Target, a BrnT family toxin from Acidithiobacillus: MPSGVFFDDRALTTEDVNAEGEQHLVTMGRDFLGRVLIVVYTELSEDEIRLISARKASPGECKAYAKGVTP

Starting minibinder: SRRRARLLALLQATIAMILQENIPELSGEGEEPEDVHVVVDERVTHESLIELFKKSIAILKKLDDKRPSEIRKKAIKFLEAMLKILEEAA

The predicted pose of the binder on its target:
């Protein structure tokens, strides 16, 4: 869909609320090149995040993404 | 909102990886097509993302002039459309 929206509405987000007392968000979502990315970040405020890390999903993670589950 | 935070994270990560793959200077001398699993530790805001979009569009257009690519053209078109939306929301 080249109509100006490219973010993946099937992105899967998991939160880790029991580590260190800080919420970390892990999102598995597809870029417009068809790659599935794993992005770890935290919310600092309504309009600011701290991007902690990003990488391409492993084959197992890509399979989980296709099923709509988190690995 | 959580939806906005997710969007900021995905957009930043996606653009960073596209640039790494298309600009050897950003990858340094590694020349590895495999991306780096990198701890970025960067603050991302609406304004910083707008600046990244502008920079990325200019770089991709220059690359496309030298070596045309359909994927790159689609990326440029998406980034331009999203940049307009982001600037209007600012």
């Amino acid at each position: 869909m080249p109509s100006g929206v490219f973010f993946d509405d099937r992105a899967l987000t998991t939160e880790d609320v029991n580590a260190e007392g800080e919420q970390h968000l892990v999102t598995m979502g597809r870029d417009f090149l068809g790659r599935v990315l794993i992005v770890v970040y935290t919310e600092l405020s309504e309009d600011e995040i701290r991007l902690i890390s990003a990488r391409k999903a492993s084959p197992g993670e890509c399979k989980a993404y296709a099923k709509g589950v988190t690995p | 909102s959580r939806r906005r935070a997710r969007l900021l994270a995905l957009l930043q990560a996606t653009i960073a990886m596209i640039l790494q793959e298309n600009i050897p200077e950003l990858s340094g001398e590694g020349e590895e097509p495999e991306d780096v699993h990198v701890v970025v530790d960067e603050r991302v805001t609406h304004e910083s993302l707008i600046e990244l979009f502008k920079k990325s569009i200019a770089i991709l257009k220059k690359l496309d002039d030298k070596r045309p690519s359909e994927i790159r053209k689609k990326a440029i078109k998406f980034l331009e459309a999203m940049l307009k939306i982001l600037e209007e929301a600012a």

All structures and outcomes here are computational predictions of the binding interface, not measurements.

## Step 1: A9G

Problem: Binder A9, in helix 1, rests against target Y41. What does A9G do?

Solution: It is predicted to be severely damaging, and the starting design remains the current lead. No reliable bound pose emerges. Glycine probably sacrifices both the methyl group's packing and some helix stability.

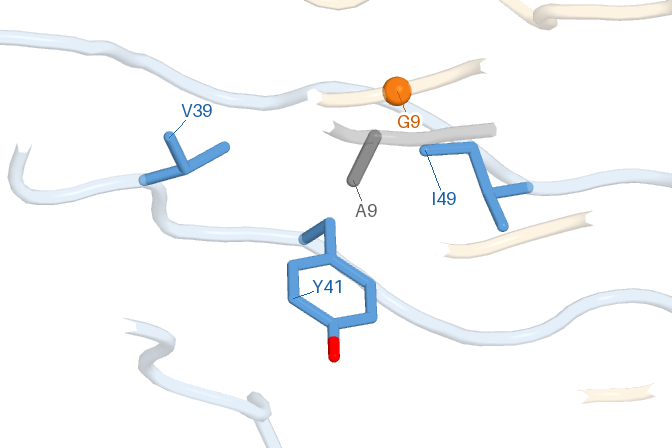
A9G near target V39, Y41 and I49, with the old side chain gray, the new one orange and target residues blue. These views use one predicted model apiece and draw its polar contacts as dashes; the description keeps to bonds found in a majority of the models.

## Step 2: A5L + D35G

Problem: Binder A5 touches target E43, while loop residue D35 grazes target R55. How does A5L + D35G fare?

Solution: Predicted affinity is higher, and this becomes the current lead. L5 reaches target E43, E46, D47 and I49, while G35 stays peripheral. Broader packing may help, but neither replacement is tested alone.

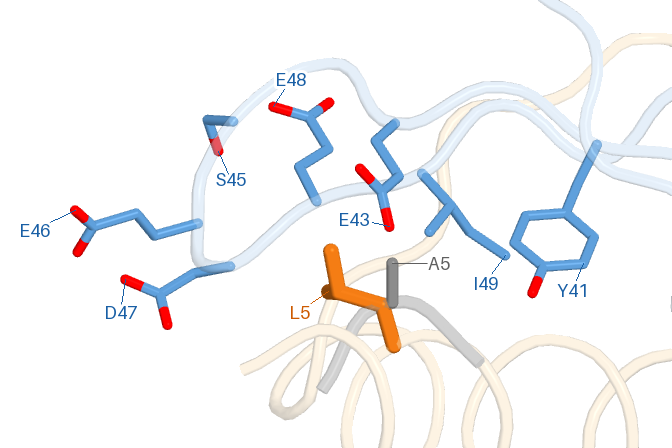
A5L beside target E43, E46, D47 and I49.

## Step 3: V44L + M82I

Problem: Binder strand residue V44 packs and pairs backbones with target I49, and M82 in helix 3 meets target F6. What follows from V44L + M82I?

Solution: The pair is computed to be unfavorable and is dropped. L44 keeps both interactions, and I82 adds target F32, so the contacts do not explain the decline.

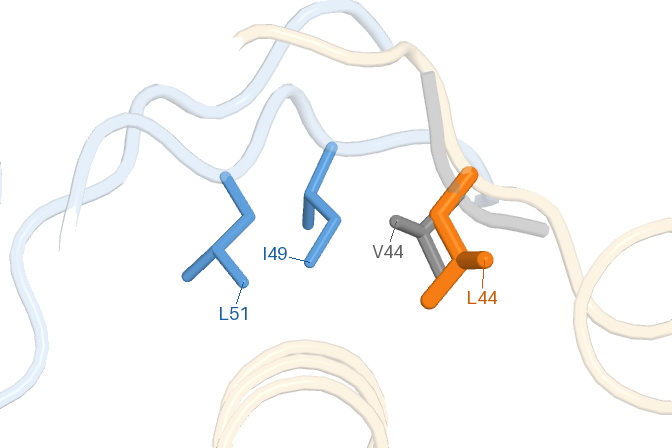
V44L beside target I49 and L51.

## Step 4: R2A + L10R

Problem: Binder R2 forms salt bridges with target E15 and E43, and L10 lies against target G29. What happens with R2A + L10R?

Solution: Predicted affinity is lower, so the current lead stands. A2 loses both bridges, while R10 touches target T27 and hydrogen-bonds to the target R30 backbone. The lost charge pairing may outweigh that new bond.

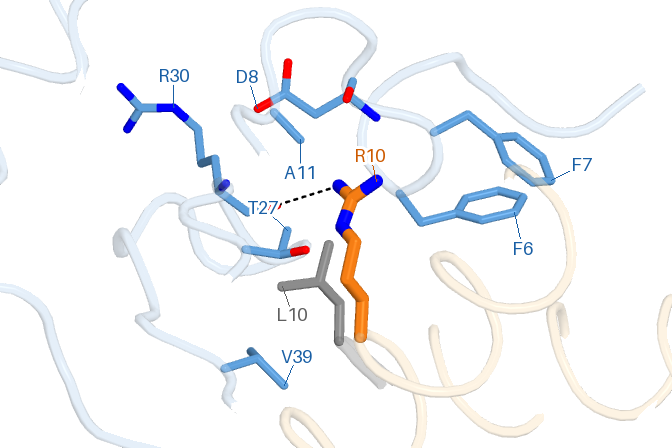
L10R near target T27, R30 and V39.

## Step 5: R2Y + L5V + E42R + A81V

Problem: Binder R2 bridges target E15 and E43, L5 covers the patch around target E46, E42 pairs backbones with target L51, and A81 has no stable partner. How does R2Y + L5V + E42R + A81V compare?

Solution: It is predicted to be damaging and is discarded. Y2 trades the salt bridges for a hydrogen bond to target E15 and contact with target L25. V5 gains target Y41 but gives up E46 and D47. Weaker charge pairing is one plausible cause.

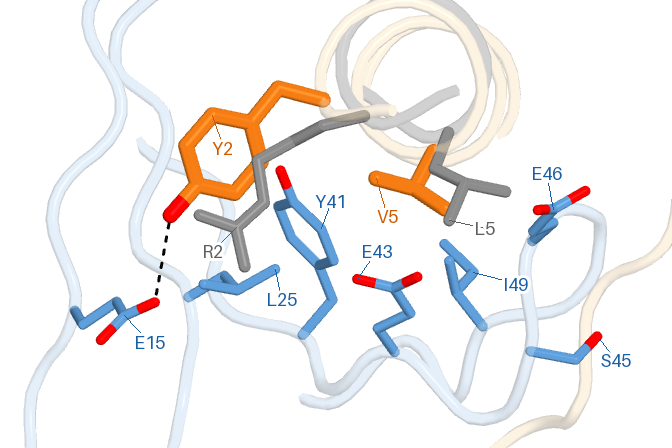
L5V and R2Y near target E15, L25, Y41 and E43.

## Step 6: A9M + T14R + V36L + V39E

Problem: Binder A9 meets target Y41, T14 meets target D31 and F32, and loop residues V36 and V39 only skim the target. What comes of A9M + T14R + V36L + V39E?

Solution: The set is computed to be highly unfavorable and is rejected. No dependable complex is predicted. Crowding at binder position 9 is possible, but the cause cannot be isolated.

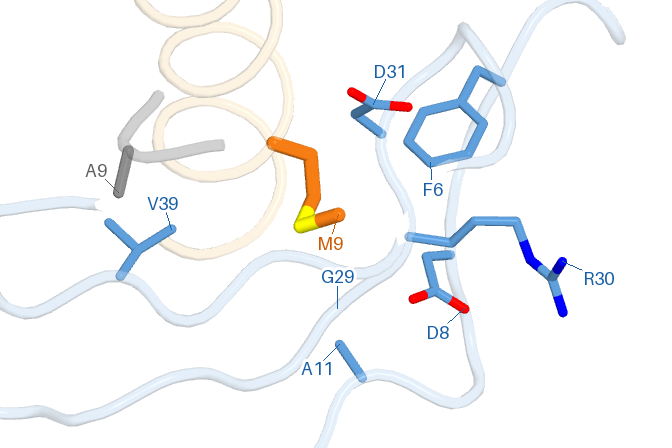
A9M laid onto the earlier design's pose, with target F6, A11, G29 and V39.

## Step 7: R2W

Problem: Binder R2 pairs with target E15 and E43. What does R2W do alone?

Solution: Predicted affinity is lower, and arginine stays. W2 lies against target T13 and L25 but makes no salt bridges, suggesting that aromatic packing cannot replace a positive charge beside these glutamates.

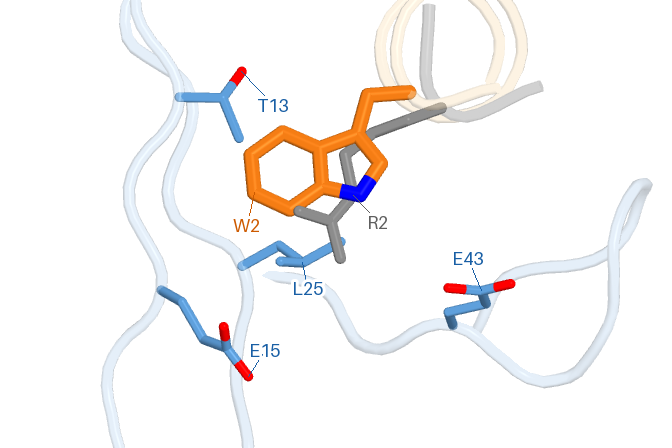
R2W among target T13, E15, L25 and E43.

## Step 8: R2K + A9V

Problem: Binder R2 bridges the same two glutamates, and A9 touches target Y41. How does R2K + A9V fare?

Solution: It is predicted to be strongly damaging and is not kept. K2 bridges only target E43, while V9 contacts target V39, Y41, I49 and L51. Branched valine may crowd a tight site, although lysine's shorter reach could also contribute.

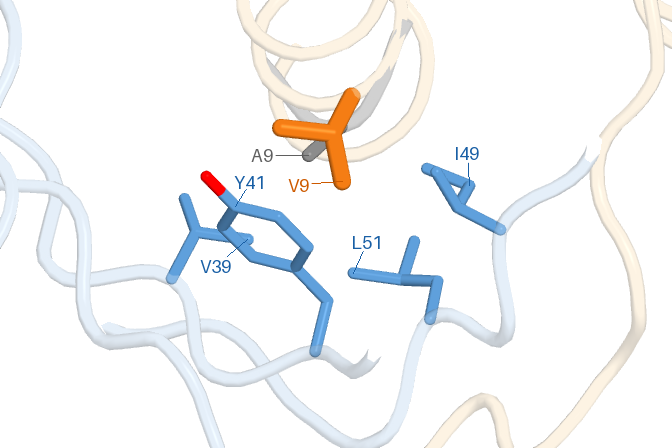
A9V among target V39, Y41, I49 and L51.

## Step 9: L5I

Problem: Binder L5 touches target E43, E46, D47 and I49. What does L5I change?

Solution: It is predicted to be tolerated, with no clear gain, so the current lead keeps leucine. I5 contacts target Y41, E43 and I49, apparently an even exchange of packing partners.

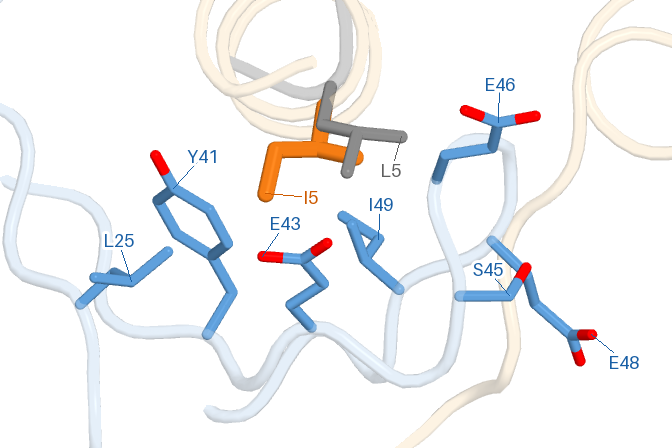
L5I near target Y41, E43, E46 and I49.

## Step 10: T14Q

Problem: Binder T14, in helix 1, sits against target D31 and F32. What is the effect of T14Q?

Solution: The replacement is predicted to be advantageous and joins the current lead. Q14 still touches target D31 and now hydrogen-bonds to the target F32 backbone. Its longer side chain probably brings the amide within reach of that partner.

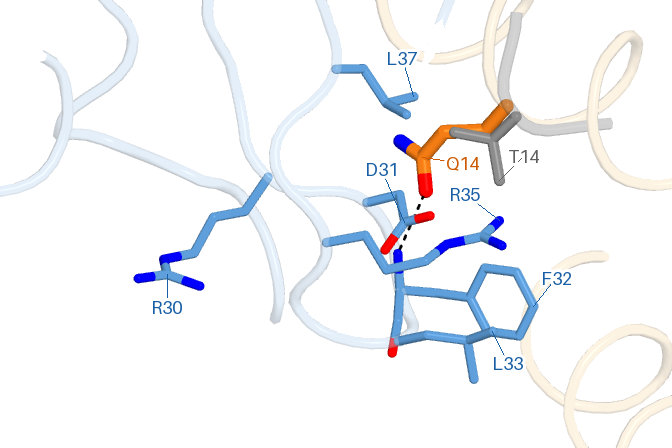
T14Q beside target D31, F32 and L33.

## Step 11: D41S

Problem: Binder loop residue D41 forms a salt bridge with target R50. What happens with D41S?

Solution: Predicted affinity is essentially unchanged, and aspartate is retained. S41 only brushes target R50 and L51, suggesting that this bridge contributes little overall.

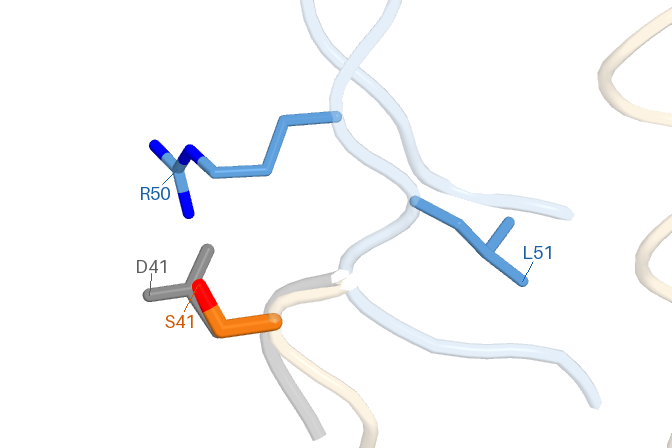
D41S beside target R50 and L51.

## Step 12: L5A + L10M + V36E + E42K

Problem: Binder L5 covers the patch around target E46, L10 touches target T27 and G29, V36 grazes target R55, and E42 pairs backbones with target L51. How does L5A + L10M + V36E + E42K compare?

Solution: The set is computed to be favorable and becomes the current lead. A5 keeps only target E43, while M10 adds target V39. E36 stays peripheral, and K42 preserves the backbone bond. Flexible methionine may fit the target's sheet better, though no single replacement can take the credit.

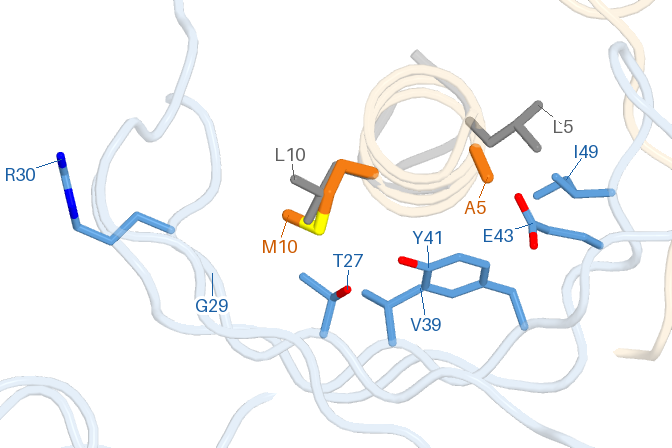
L5A and L10M near target T27, G29, V39 and E43.

## Step 13: A5L + Q14I

Problem: Binder A5 touches target E43, and Q14 bonds to the target F32 backbone. What follows from A5L + Q14I?

Solution: Predicted affinity is lower, and neither is kept. L5 regains its wider patch, while I14 contacts target F7, D31 and F32 without the hydrogen bond. That loss is a plausible cause, but binder R6 also loses its bonds to target A11 and T13.

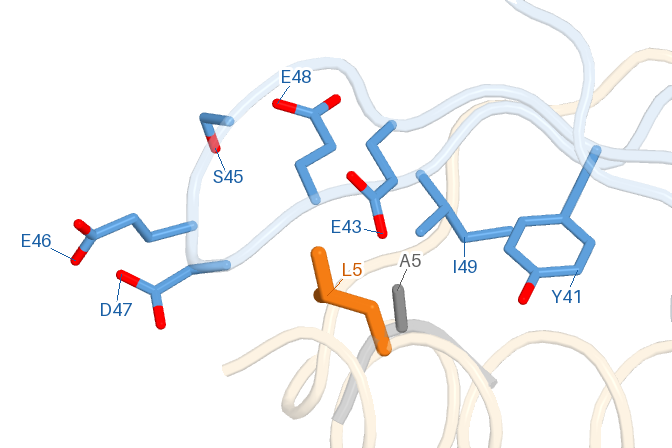
A5L near target E43, E46, D47 and I49.

## Step 14: L8I + D41N + V44A + K74A

Problem: Binder L8 and V44 meet target I49, D41 bridges target R50, and K74 lies along target F32 and L33. What does L8I + D41N + V44A + K74A do?

Solution: Predicted affinity is much lower, so the current lead stands. I8 and A44 still touch target I49, and N41 hydrogen-bonds to target R50 and the L51 and I52 backbones. A74 has no lasting contact. The two alanines may remove more packing than the new bonds repay.

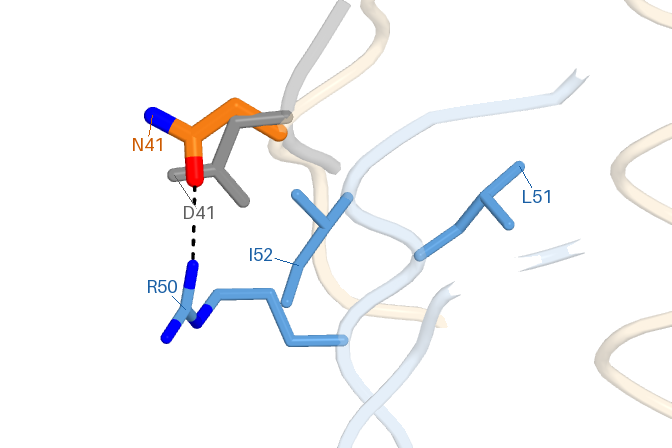
D41N beside target R50, L51 and I52.

## Step 15: Q14N + E21D + E36Y + K42E

Problem: Binder Q14 bonds to target F32, E21 bridges target R35, E36 skims target R55 and K56, and K42 pairs backbones with target L51. How does Q14N + E21D + E36Y + K42E fare?

Solution: It is computed to be unfavorable and is set aside. All these interactions persist, leaving the cause unclear, though helix 3 loses some contacts with the target's N-terminal stretch and gains another.

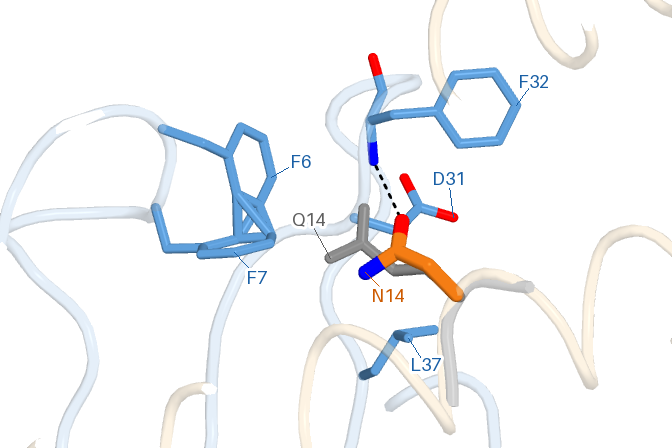
Q14N near target D31, F32 and L37.

## Step 16: A13G + V39P + K42E + K74R

Problem: Binder A13 touches target V39, binder V39 grazes target I52 and S53, K42 pairs with target L51, and K74 meets target F32 and L33. What comes of A13G + V39P + K42E + K74R?

Solution: The set is predicted to be severely damaging and is dropped. G13 makes only glancing contacts and R74 has no stable partner, while P39 stays marginal and E42 keeps the backbone bond. Lost packing and a less stable helix 1 are plausible contributors.

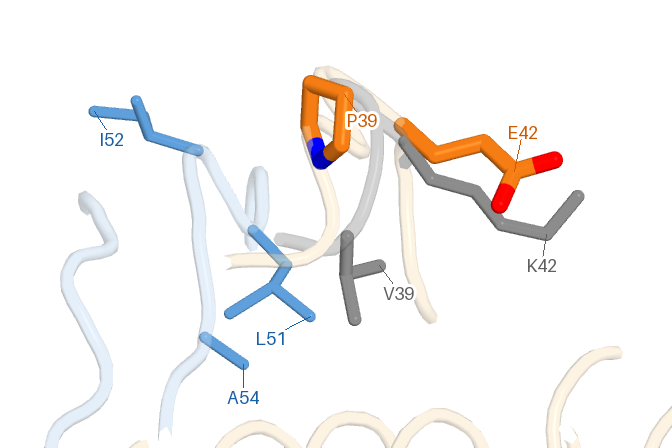
K42E and V39P near target L51, I52 and A54.

## Step 17: E21D

Problem: Binder E21 forms a salt bridge with target R35. What does E21D do alone?

Solution: Predicted affinity is lower, and glutamate stays. D21 makes no consistent contact. Since aspartate does form the bridge in step 15, its shorter side chain probably makes the pairing less reliable.

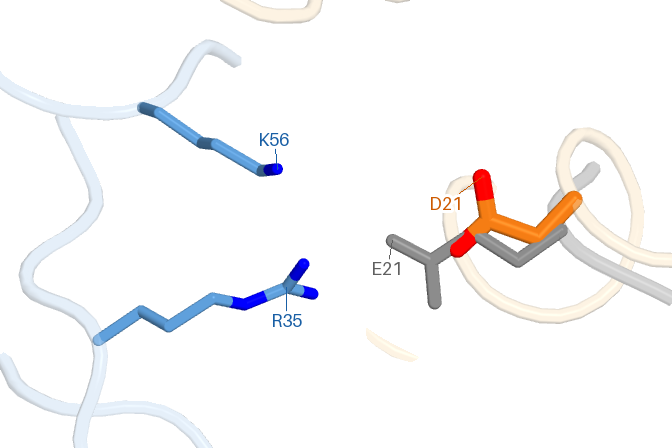
E21D near target R35 and K56.

## Step 18: R4N + A9S + E36S + F78E

Problem: Binder R4 bridges target D47, A9 touches target Y41, E36 skims target R55 and K56, and F78 nestles against target F6 and F32. How does R4N + A9S + E36S + F78E compare?

Solution: It is computed to be highly unfavorable and is rejected. N4 hydrogen-bonds to target D47, S9 still meets target Y41, S36 pairs backbones with target K56, and E78 touches target F32 and L33. Putting a charge and a hydroxyl into nonpolar sites is probably costly.

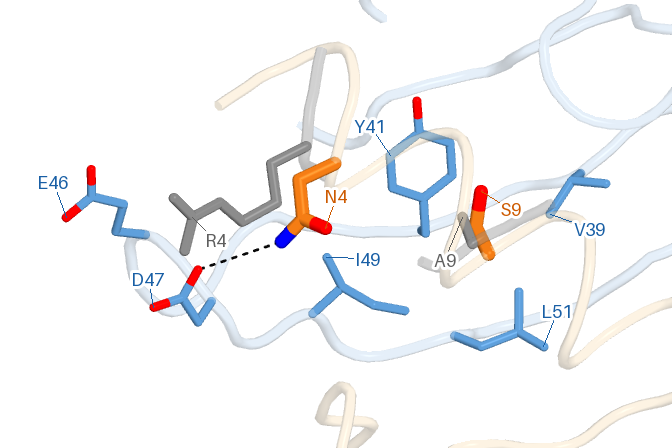
A9S and R4N near target V39, Y41 and D47.

## What the predictions favor

The best design comes from step 12 and carries L10M + T14Q + D35G + V36E + E42K, with far higher predicted affinity than the start: SRRRARLLAMLQAQIAMILQENIPELSGEGEEPEGEHVVVDKRVTHESLIELFKKSIAILKKLDDKRPSEIRKKAIKFLEAMLKILEEAA

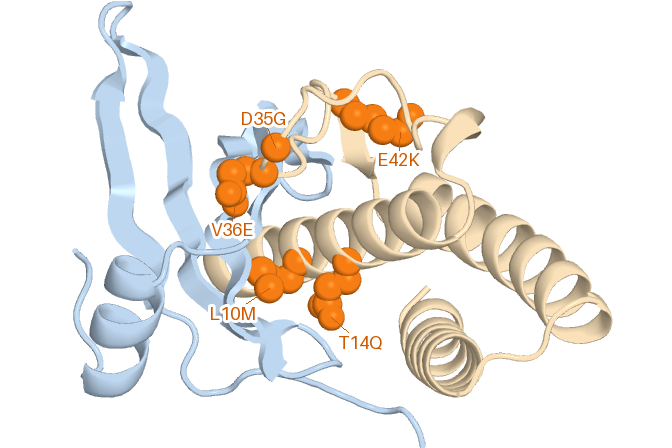
The final complex, with the target pale blue, the binder pale orange and side chains that differ from the start as orange spheres.

Along binder helix 1, the predictions favor long polar side chains at three sites: R2 for target E15 and E43, Q14 for the target F32 backbone, and E21 for target R35. They also favor small alanine at position 9, against target Y41. Single replacements support all four.

Evidence from combined replacements is less certain. It favors binder M10 and A13 against target V39, V44 on the strand pairing with target I49 and L51, and K74 and F78 around target F32. Binder positions 5 and 41 allow some variation.

The predictions argue against removing the charge at binder position 2, shortening E21, or changing the size of A9. More tentatively, they disfavor glycine at position 13 and a negative charge against the target's F6 and F32.